A protein surface made largely of loops poses an awkward chemical problem: a binder must cover exposed nonpolar groups while accommodating the charges and backbone atoms scattered among them. The site considered here, on a lipoprotein from an unclassified Streptomyces, mixes prolines and a tryptophan with acidic and basic side chains. The binder is an antibody Fv. Every structure and binding outcome below comes from computation rather than experiment.

The target sequence is: MGRQHGVRTGLTVGAAVLALLAGGCGGSDSDAESKSTYDKKAKTQQIGTAGGECPLPVAFDIPASWKISTPEDAENPPAVGTAVKICGLDARHGGTAGSFELYHQPWQATSARSALEQFVAWDKRYRGVEDVVYRDTKMGPYEAVELSYTALNEVLDHDQKRTQIGFRTPKGLVVIDIHAMDPVDHDALLPEVDRIKDTLKEA

The starting antibody is: VH: QVQLVQSGAEVKKPGASVKVSCKASGYTSRFTSVNWVRQAPGQGLEWMGLIAPLFGFINYAQKLQGRVTMTTDTSTSTAYMELRSLRSDDTAVYYCARLDFFDMEFYWGQGTLVTVSS VL: DIQMTQSPSSLSASVGDRVTITCKASQNIEDSLGWYQQKPGKAPKRLIYSASYLLSGVPSRFSGSGSGTEFTLTISNLQPEDFATYYCQQDYEFPYTFGQGTKLEIK

Co-folded model of the target and the binder:
């Protein structure tokens, strides 16, 4: 997917420019823009329950093939602003070299927009950032903000796509950070965001 | 389920310090904060600060900044609040309150009366 | 600091009545408001979080509403055990602050 630095890409969930749109029509193949959906018959596992490896204010489904990781130093987990990384959902065993990184901020009222500004600011510290787009959306019953941008990478042949989705629940803020080195893998993860939206419930 | 037991009442002179303990028993989750709230005789509730160990986070009410320290000992499930340079207007019942981030419930200790008199 | 102002400061009501307590924030706090009940000599008990979410075990006759700067606690079908002092608290930004309290007395 060829894309120039400085080219505007504000359409789909910060992930697609030229090849992919829409989804939700099972059994229909079309160009990448119109028909992207997750496999509704895939085996799944539930994430976010209080007794699980990845406790969050919400629970949702991901493919059973994905592996859950927790921070190596449980006493000092990674953070972006006051949002603390709870776990990672590694998609490699499902065939995609990328992950969802899940963050929680249980106190201090912070808008989803304000929290996401901390994520892009973090990237700006170490590299260039272009094409920053914020879009209002929903995560299940919750109002959400999606942030997408291009992070410049002088080492690779291509820049990285970054997407984060932040939403407030009555139990605090959640951020889903979609992480992949290759834009193709980033885009391949986007249908699974729709599974999260479709299965999301209070934990 | 979760029960919080605080240390006993204390009588202090102005200028002294007090350290109140708050021990949790029963099932506890690391997804929690311990808040400290005090109540002067006949008056309302005043938030003093919180500590959330998993999140590496502490915040003290600005009026108490410099006089208060909040700590935890995870091996004993005990939280501590130390208030230094006591004044007569620090006389109050001091409560610990543990917020569980999943059920959003506060679990309260029984309160510790600290009396500051000369 | 965000100031929380409750009204009324006290009120008397009979068993079976419906009562309303209001809480006003000095700035927009979205829905970041809790309601607490305190009986004499006891620690407070949380009733409601995020303006309208009832804690487990709290009777359904309690309800909360509001957003932004104005919030309401309503107790329907008032019972003898509801005699207490009620506080609102914002948890929108530090320092967290309580309202001054509303004493509910049963006639």
């Amino acid at each position: 997917m060829g894309r120039q630095h400085g080219v505007r890409t504000g359409l789909t969930v910060g992930a697609a420019v030229l090849a992919l749109l829409a989804g939700g029509c099972g059994g229909s193949d079309s160009d990448a823009e119109s028909k992207s959906t997750y496999d509704k018959k895939a085996k799944t596992q539930q994430i976010g329950t209080a007794g699980g490896e990845c406790p969050l204010p919400v629970a949702f489904d991901i493919p059973a093939s994905w592996k859950i990781s927790t921070p190596e130093d449980a006493e000092n987990p990674p953070a972006v602003g006051t949002a603390v990384k709870i776990c990672g959902l590694d998609a490699r065993h499902g065939g995609t070299a990328g992950s969802f990184e899940l963050y929680h901020q249980p106190w201090q009222a912070t808008s989803a927009r304000s929290a996401l500004e901390q994520f892009v600011a973090w990237d700006k510290r170490y590299r260039g950032v272009e094409d920053v787009v914020y879009r209002d959306t929903k995560m299940g019953p919750y109002e959400a903000v999606e942030l997408s941008y291009t992070a410049l990478n002088e080492v690779l042949d291509h820049d990285q796509k970054r997407t984060q989705i932040g939403f407030r629940t009555p139990k605090g803020l959640v951020v889903i950070d979609i992480h992949a080195m290759d834009p193709v893998d980033h885009d391949a993860l986007l249908p699974e965001v729709d599974r999260i939206k479709d299965t999301l419930k209070e934990a | 389920q979760v029960q919080l037991v605080q240390s006993g009442a204390e009588v202090k002179k102005p200028g002294a310090s007090v350290k109140v303990s708050c021990k949790a028993s029963g099932y506890t989750s690391r997804f929690t904060s311990v808040n400290w709230v005090r109540q002067a005789p006949g008056q309302g509730l005043e938030w003093m600060g919180l500590i959330a160990p998993l999140f590496g986070f502490i915040n003290y009410a600005q009026k108490l900044q410099g006089r208060v320290t909040m700590t935890t000992d995870t091996s004993t499930s005990t939280a501590y609040m130390e208030l230094r340079s006591l004044r007569s207007d620090d006389t109050a019942v001091y409560y610990c309150a543990r917020l569980d981030f999943f059920d959003m419930e506060f679990y309260w200790g029984q309160g510790t009366l600290v009396t500051v008199s000369s | 600091d965000i100031q929380m102002t409750q009204s009324p400061s006290s009120l008397s009501a009979s068993v079976g009545d419906r009562v309303t307590i209001t809480c006003k924030a000095s700035q927009n706090i979205e829905d970041s408001l809790g309601w607490y009940q305190q009986k004499p000599g006891k620690a407070p008990k949380r009733l409601i979080y995020s303006a309208s979410y009832l804690l487990s075990g709290v009777p359904s006759r309690f309800s909360g509403s509001g957003s932004g700067t104005e919030f309401t606690l309503t107790i329907s079908n008032l019972q003898p055990e509801d005699f207490a002092t009620y506080y609102c608290q914002q948890d929108y930004e530090f320092p967290y602050t309580f309202g001054q309290g509303t004493k509910l007395e049963i006639k």

Residues are numbered sequentially along each chain, not by an antibody convention, and antibody residues are marked heavy or light. Each trial is built on and compared with the reference, the best design so far.

Against the target, heavy Phe57Glu makes for a much better predicted binder. This CDR-H2 position lies against target Trp107 with either side chain, but after the mutation heavy Leu50 also reaches the tryptophan. Removing a rigid ring may let the surrounding residues settle more closely around the indole. The variant becomes the reference.

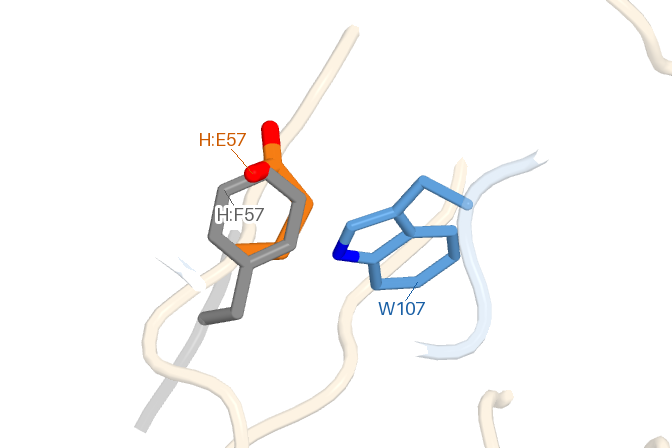
Heavy Phe57Glu beside target Trp107, with the old side chain in gray, the new one in orange and target residues in blue. Throughout, dashed lines are the polar contacts of just the one model drawn; the discussion ignores those that don't recur across predictions.

Predicted engagement of the target by the heavy Leu50Tyr variant wanes sharply. The leucine touches target Trp107, whereas the tyrosine yields no reliable model of the complex. A space that suits a branched aliphatic group is probably too tight for a phenol ring. Leucine stays.

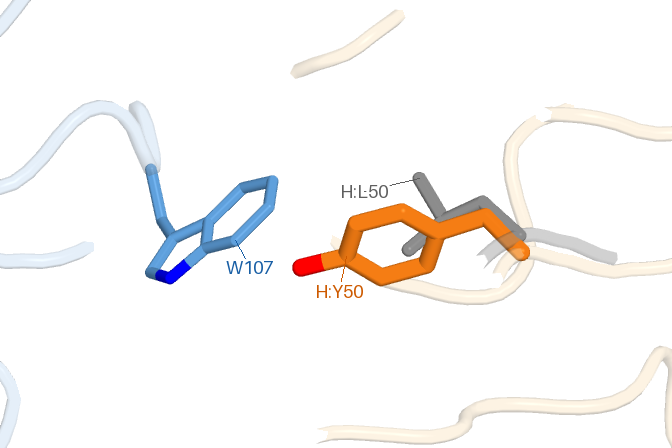
Heavy Leu50Tyr, overlaid on the reference pose, with target Trp107.

In the presence of light Tyr49Leu, modeled binding appears greatly diminished. In the reference, this framework tyrosine rests against target Lys171 and hydrogen-bonds to target Glu202. Leucine has neither the flat ring nor the hydroxyl, which may explain why the antibody can no longer be placed with confidence. The mutation is dropped.

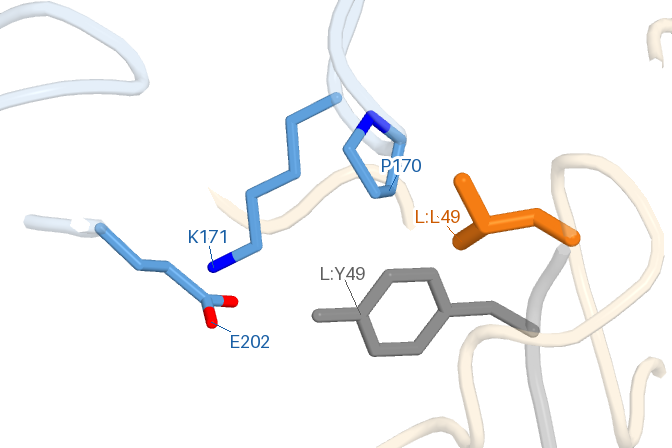
Light Tyr49Leu with target Pro170, Lys171 and Glu202.

When light Glu30Ser + light Tyr53Lys is modeled, the complex is severely destabilized. The glutamate in CDR-L1 forms a salt bridge with target Arg168, and the tyrosine in CDR-L2 covers target Pro170. Serine gives up the charge, and lysine gives up the aromatic face that suits a proline ring. No dependable pose emerges, and the two effects cannot be separated. Neither mutation is kept.

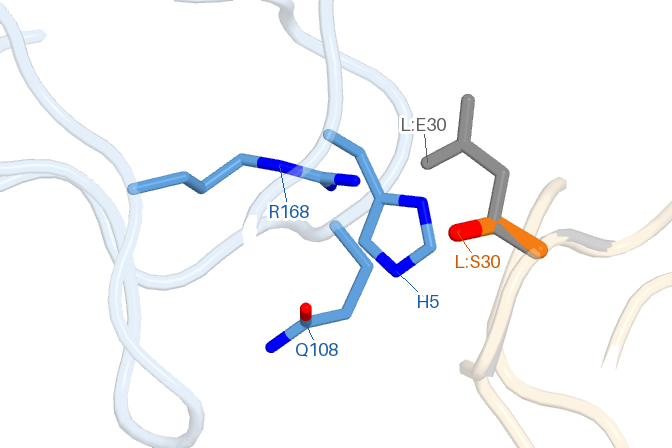
Light Glu30Ser, overlaid on the reference pose, with target Gln108 and Arg168.

After heavy Phe31Tyr + heavy Met104Gln, the predicted interface is plausibly as stable as before. The new tyrosine in CDR-H1 retains the contacts with target Pro55 and Ile86, and the glutamine in CDR-H3 lies along target Lys171 as methionine does. Both roughly preserve side-chain shape. A hydrogen bond from light Ser50 to the backbone of target Pro170 disappears without evident net cost. The reference stands.

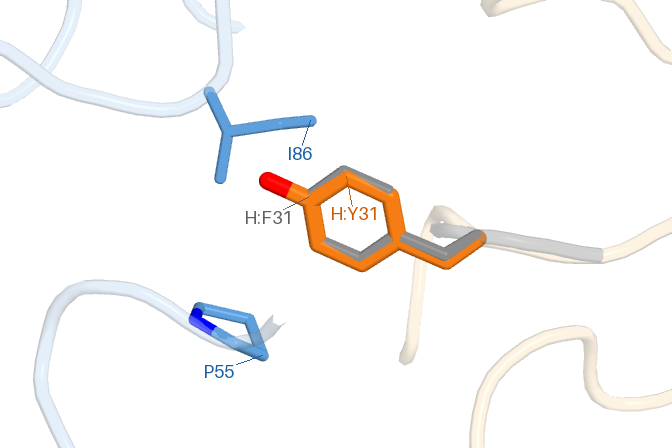
Heavy Phe31Tyr with target Pro55 and Ile86.

Under heavy Asp103Tyr, the interface is expected to become far weaker. The aspartate only grazes target Lys171, yet its replacement leaves no credible bound arrangement. Direct contacts do not explain this; the aspartate may shape CDR-H3 or supply a useful negative charge near the lysine. It is retained.

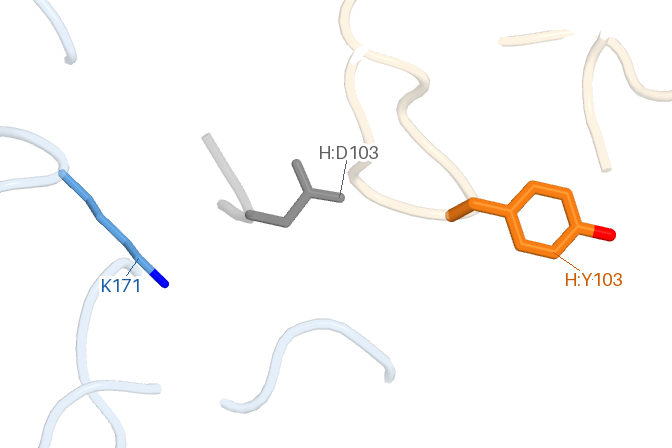
Heavy Asp103Tyr, overlaid on the reference pose, with target Lys171.

Against the target, heavy Leu50Ile + light Glu30Arg makes for a better predicted binder. Isoleucine maintains the aliphatic contact with target Trp107. Arginine trades the salt bridge to target Arg168 for a hydrogen bond to the backbone of target Gln108, even though this brings two positive charges close together. The salt bridge is therefore dispensable in this combination, but neither mutation can be credited alone. Both enter the reference.

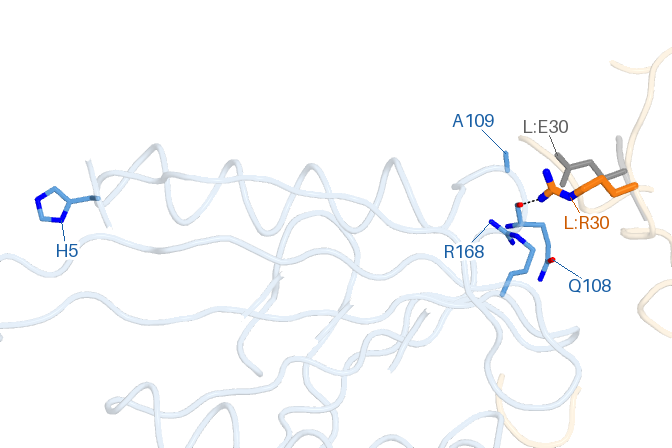
Light Glu30Arg with target Gln108, Ala109 and Arg168.

Predicted engagement by the heavy Met104Tyr variant wanes. Tyrosine still meets target Lys171, so the contacts offer no clear cause. Since glutamine was tolerated here in an earlier pair, the position may prefer a slender, flexible chain to a bulky ring. Methionine remains.

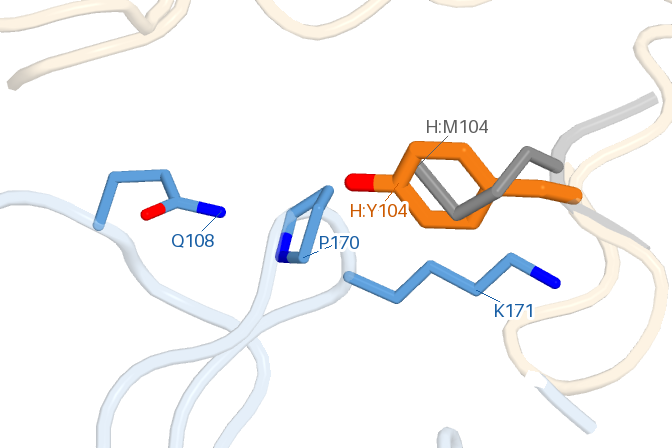
Heavy Met104Tyr with target Gln108, Pro170 and Lys171.

In the presence of light Glu93His, computed binding appears unaffected. Both side chains merely brush target Ala109, suggesting that this CDR-L3 position is too peripheral for the change in charge and shape to matter. The reference is unchanged.

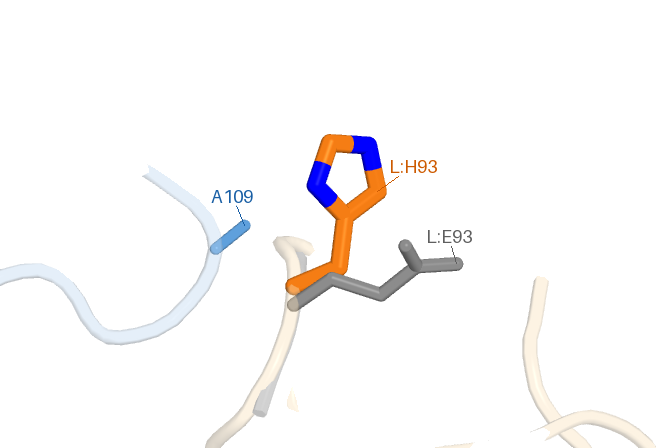
Light Glu93His with target Ala109.

When heavy Phe55Tyr is modeled, the complex is stabilized. Phenylalanine at this CDR-H2 position contacts target Val84 and Pro106. Tyrosine keeps these, extends to target His104, Gln105 and Trp107, and hydrogen-bonds to the histidine. The gain likely comes from adding a polar group where a partner is available, without sacrificing the ring. This variant is the new reference.

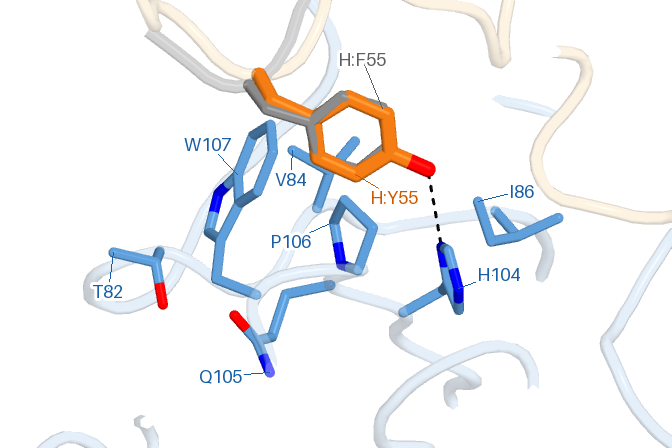
Heavy Phe55Tyr with target Val84, His104, Gln105, Pro106 and Trp107.

After heavy Phe31Tyr + heavy Tyr55Arg, the predicted interface is plausibly much less stable. No trustworthy pose is found, so the ring contacts with target Pro55 and Ile86 and with the patch around target Pro106 cannot be followed. Because heavy Phe31Tyr was tolerated in another pair, suspicion falls on the arginine, which replaces a well-seated ring with a flexible cation. This trial does not isolate it, however, and both mutations are discarded.

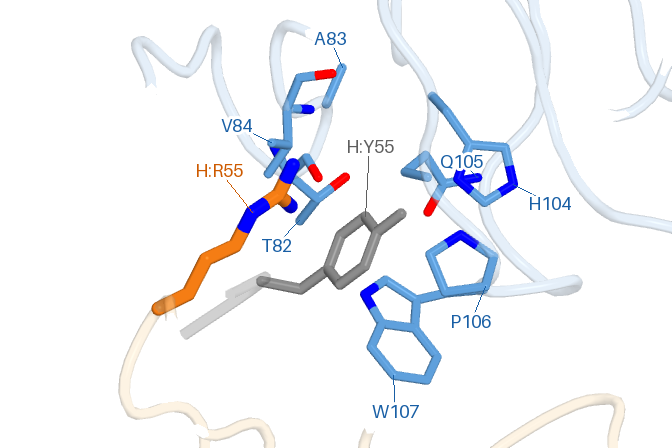
Heavy Tyr55Arg, overlaid on the reference pose, with target Val84, His104, Pro106 and Trp107.

Under heavy Glu57Ile, the interface is expected to become neither stronger nor weaker. Isoleucine touches target Trp107 just as glutamate does. That an acid and a hydrocarbon serve about equally suggests that the earlier gain at this position owes more to removing phenylalanine than to adding charge. Glutamate stays.

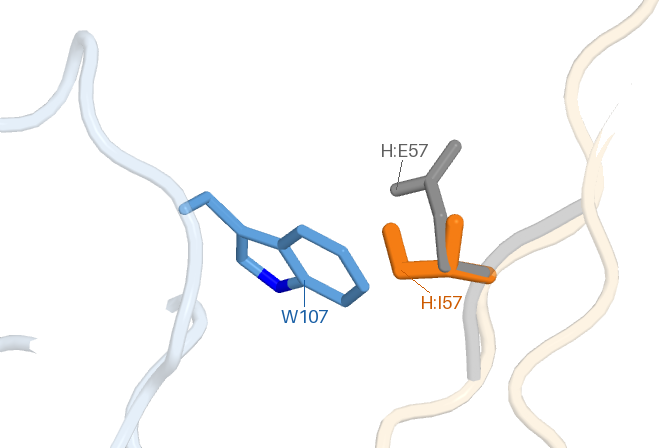
Heavy Glu57Ile with target Trp107.

Against the target, heavy Glu57Ile + heavy Met104Gln makes for an essentially unchanged binder in the predictions. The contacts with target Trp107 and Lys171, respectively, persist. Comparison with the preceding trial indicates that glutamine itself is roughly neutral, consistent with a position that cares more about shape than polarity. The pair is not adopted.

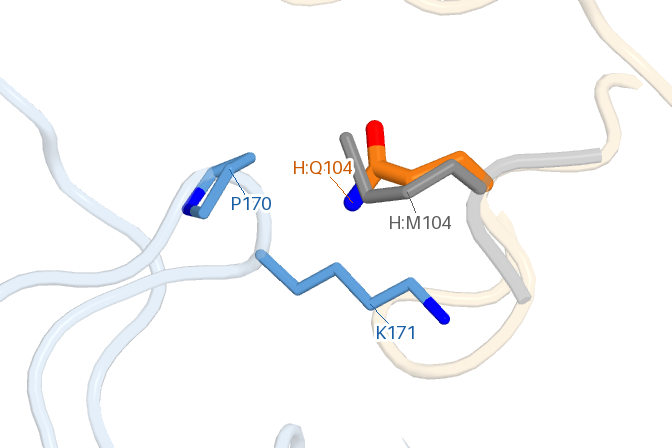
Heavy Met104Gln with target Pro170 and Lys171.

Predicted engagement by the heavy Leu54Pro + light Tyr49Glu variant wanes steeply. The leucine nestles against target Glu75, Pro77 and Val84, while the tyrosine now only skims target Pro170, Lys171 and Glu202. Proline could distort CDR-H2, and glutamate removes a ring while putting an acid near target Glu202. Without a convincing pose or separate variants, the cause remains open. The reference holds.

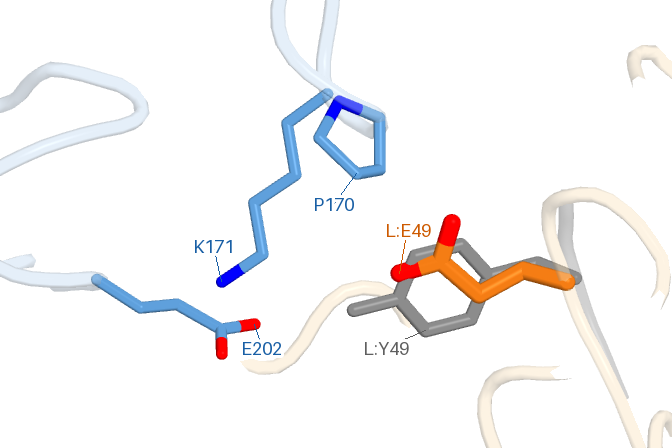
Light Tyr49Glu, overlaid on the reference pose, with target Pro170, Lys171 and Glu202.

The best design overall carries heavy Leu50Ile + heavy Phe55Tyr + heavy Phe57Glu + light Glu30Arg. It is predicted to bind far better than the starting antibody, with a confidently modeled interface.

Its sequence is: VH: QVQLVQSGAEVKKPGASVKVSCKASGYTSRFTSVNWVRQAPGQGLEWMGIIAPLYGEINYAQKLQGRVTMTTDTSTSTAYMELRSLRSDDTAVYYCARLDFFDMEFYWGQGTLVTVSS VL: DIQMTQSPSSLSASVGDRVTITCKASQNIRDSLGWYQQKPGKAPKRLIYSASYLLSGVPSRFSGSGSGTEFTLTISNLQPEDFATYYCQQDYEFPYTFGQGTKLEIK

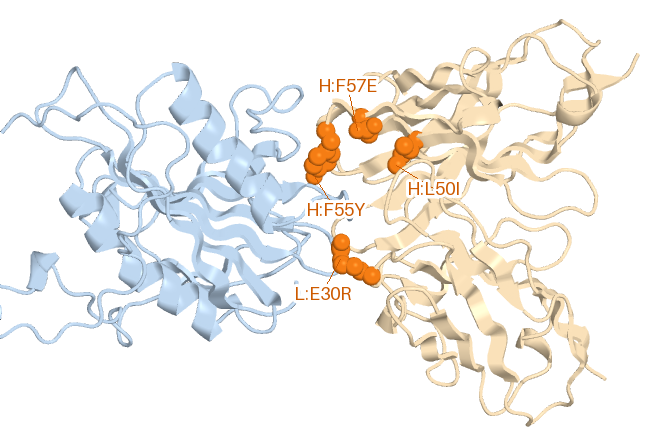
The whole final complex, with the target in pale blue, the antibody in pale orange and side chains that differ from the start as orange spheres.

The predictions favor a binder that surrounds target Trp107 without crowding it: a branched aliphatic residue at heavy 50, a nonaromatic one such as glutamate or isoleucine at heavy 57, and tyrosine at heavy 55 to cover target Pro106 and bond to target His104. Heavy Ala52, heavy Phe101 and light Phe94, though never varied, complete this enclosure. Rings also cover the target's other prolines, with heavy Phe31 and Phe102 at Pro55 and light Tyr53 at Pro170, while heavy Leu54 meets target Pro77 and Val84. Hydrogen bonds to the target backbone come from heavy Phe102 and from light Arg30, Ser50 and Tyr92.

Near target Lys171, the models favor keeping light Tyr49 and heavy Asp103, however light their final contacts, and a slender methionine or glutamine at heavy 104. They disfavor tyrosine at heavy 50, 103 or 104, phenylalanine at heavy 57 and leucine at light 49. Less certainly, since these were tried only in pairs, they caution against proline at heavy 54, serine at light 30, and charged replacements for the tyrosines at heavy 55, light 49 and light 53.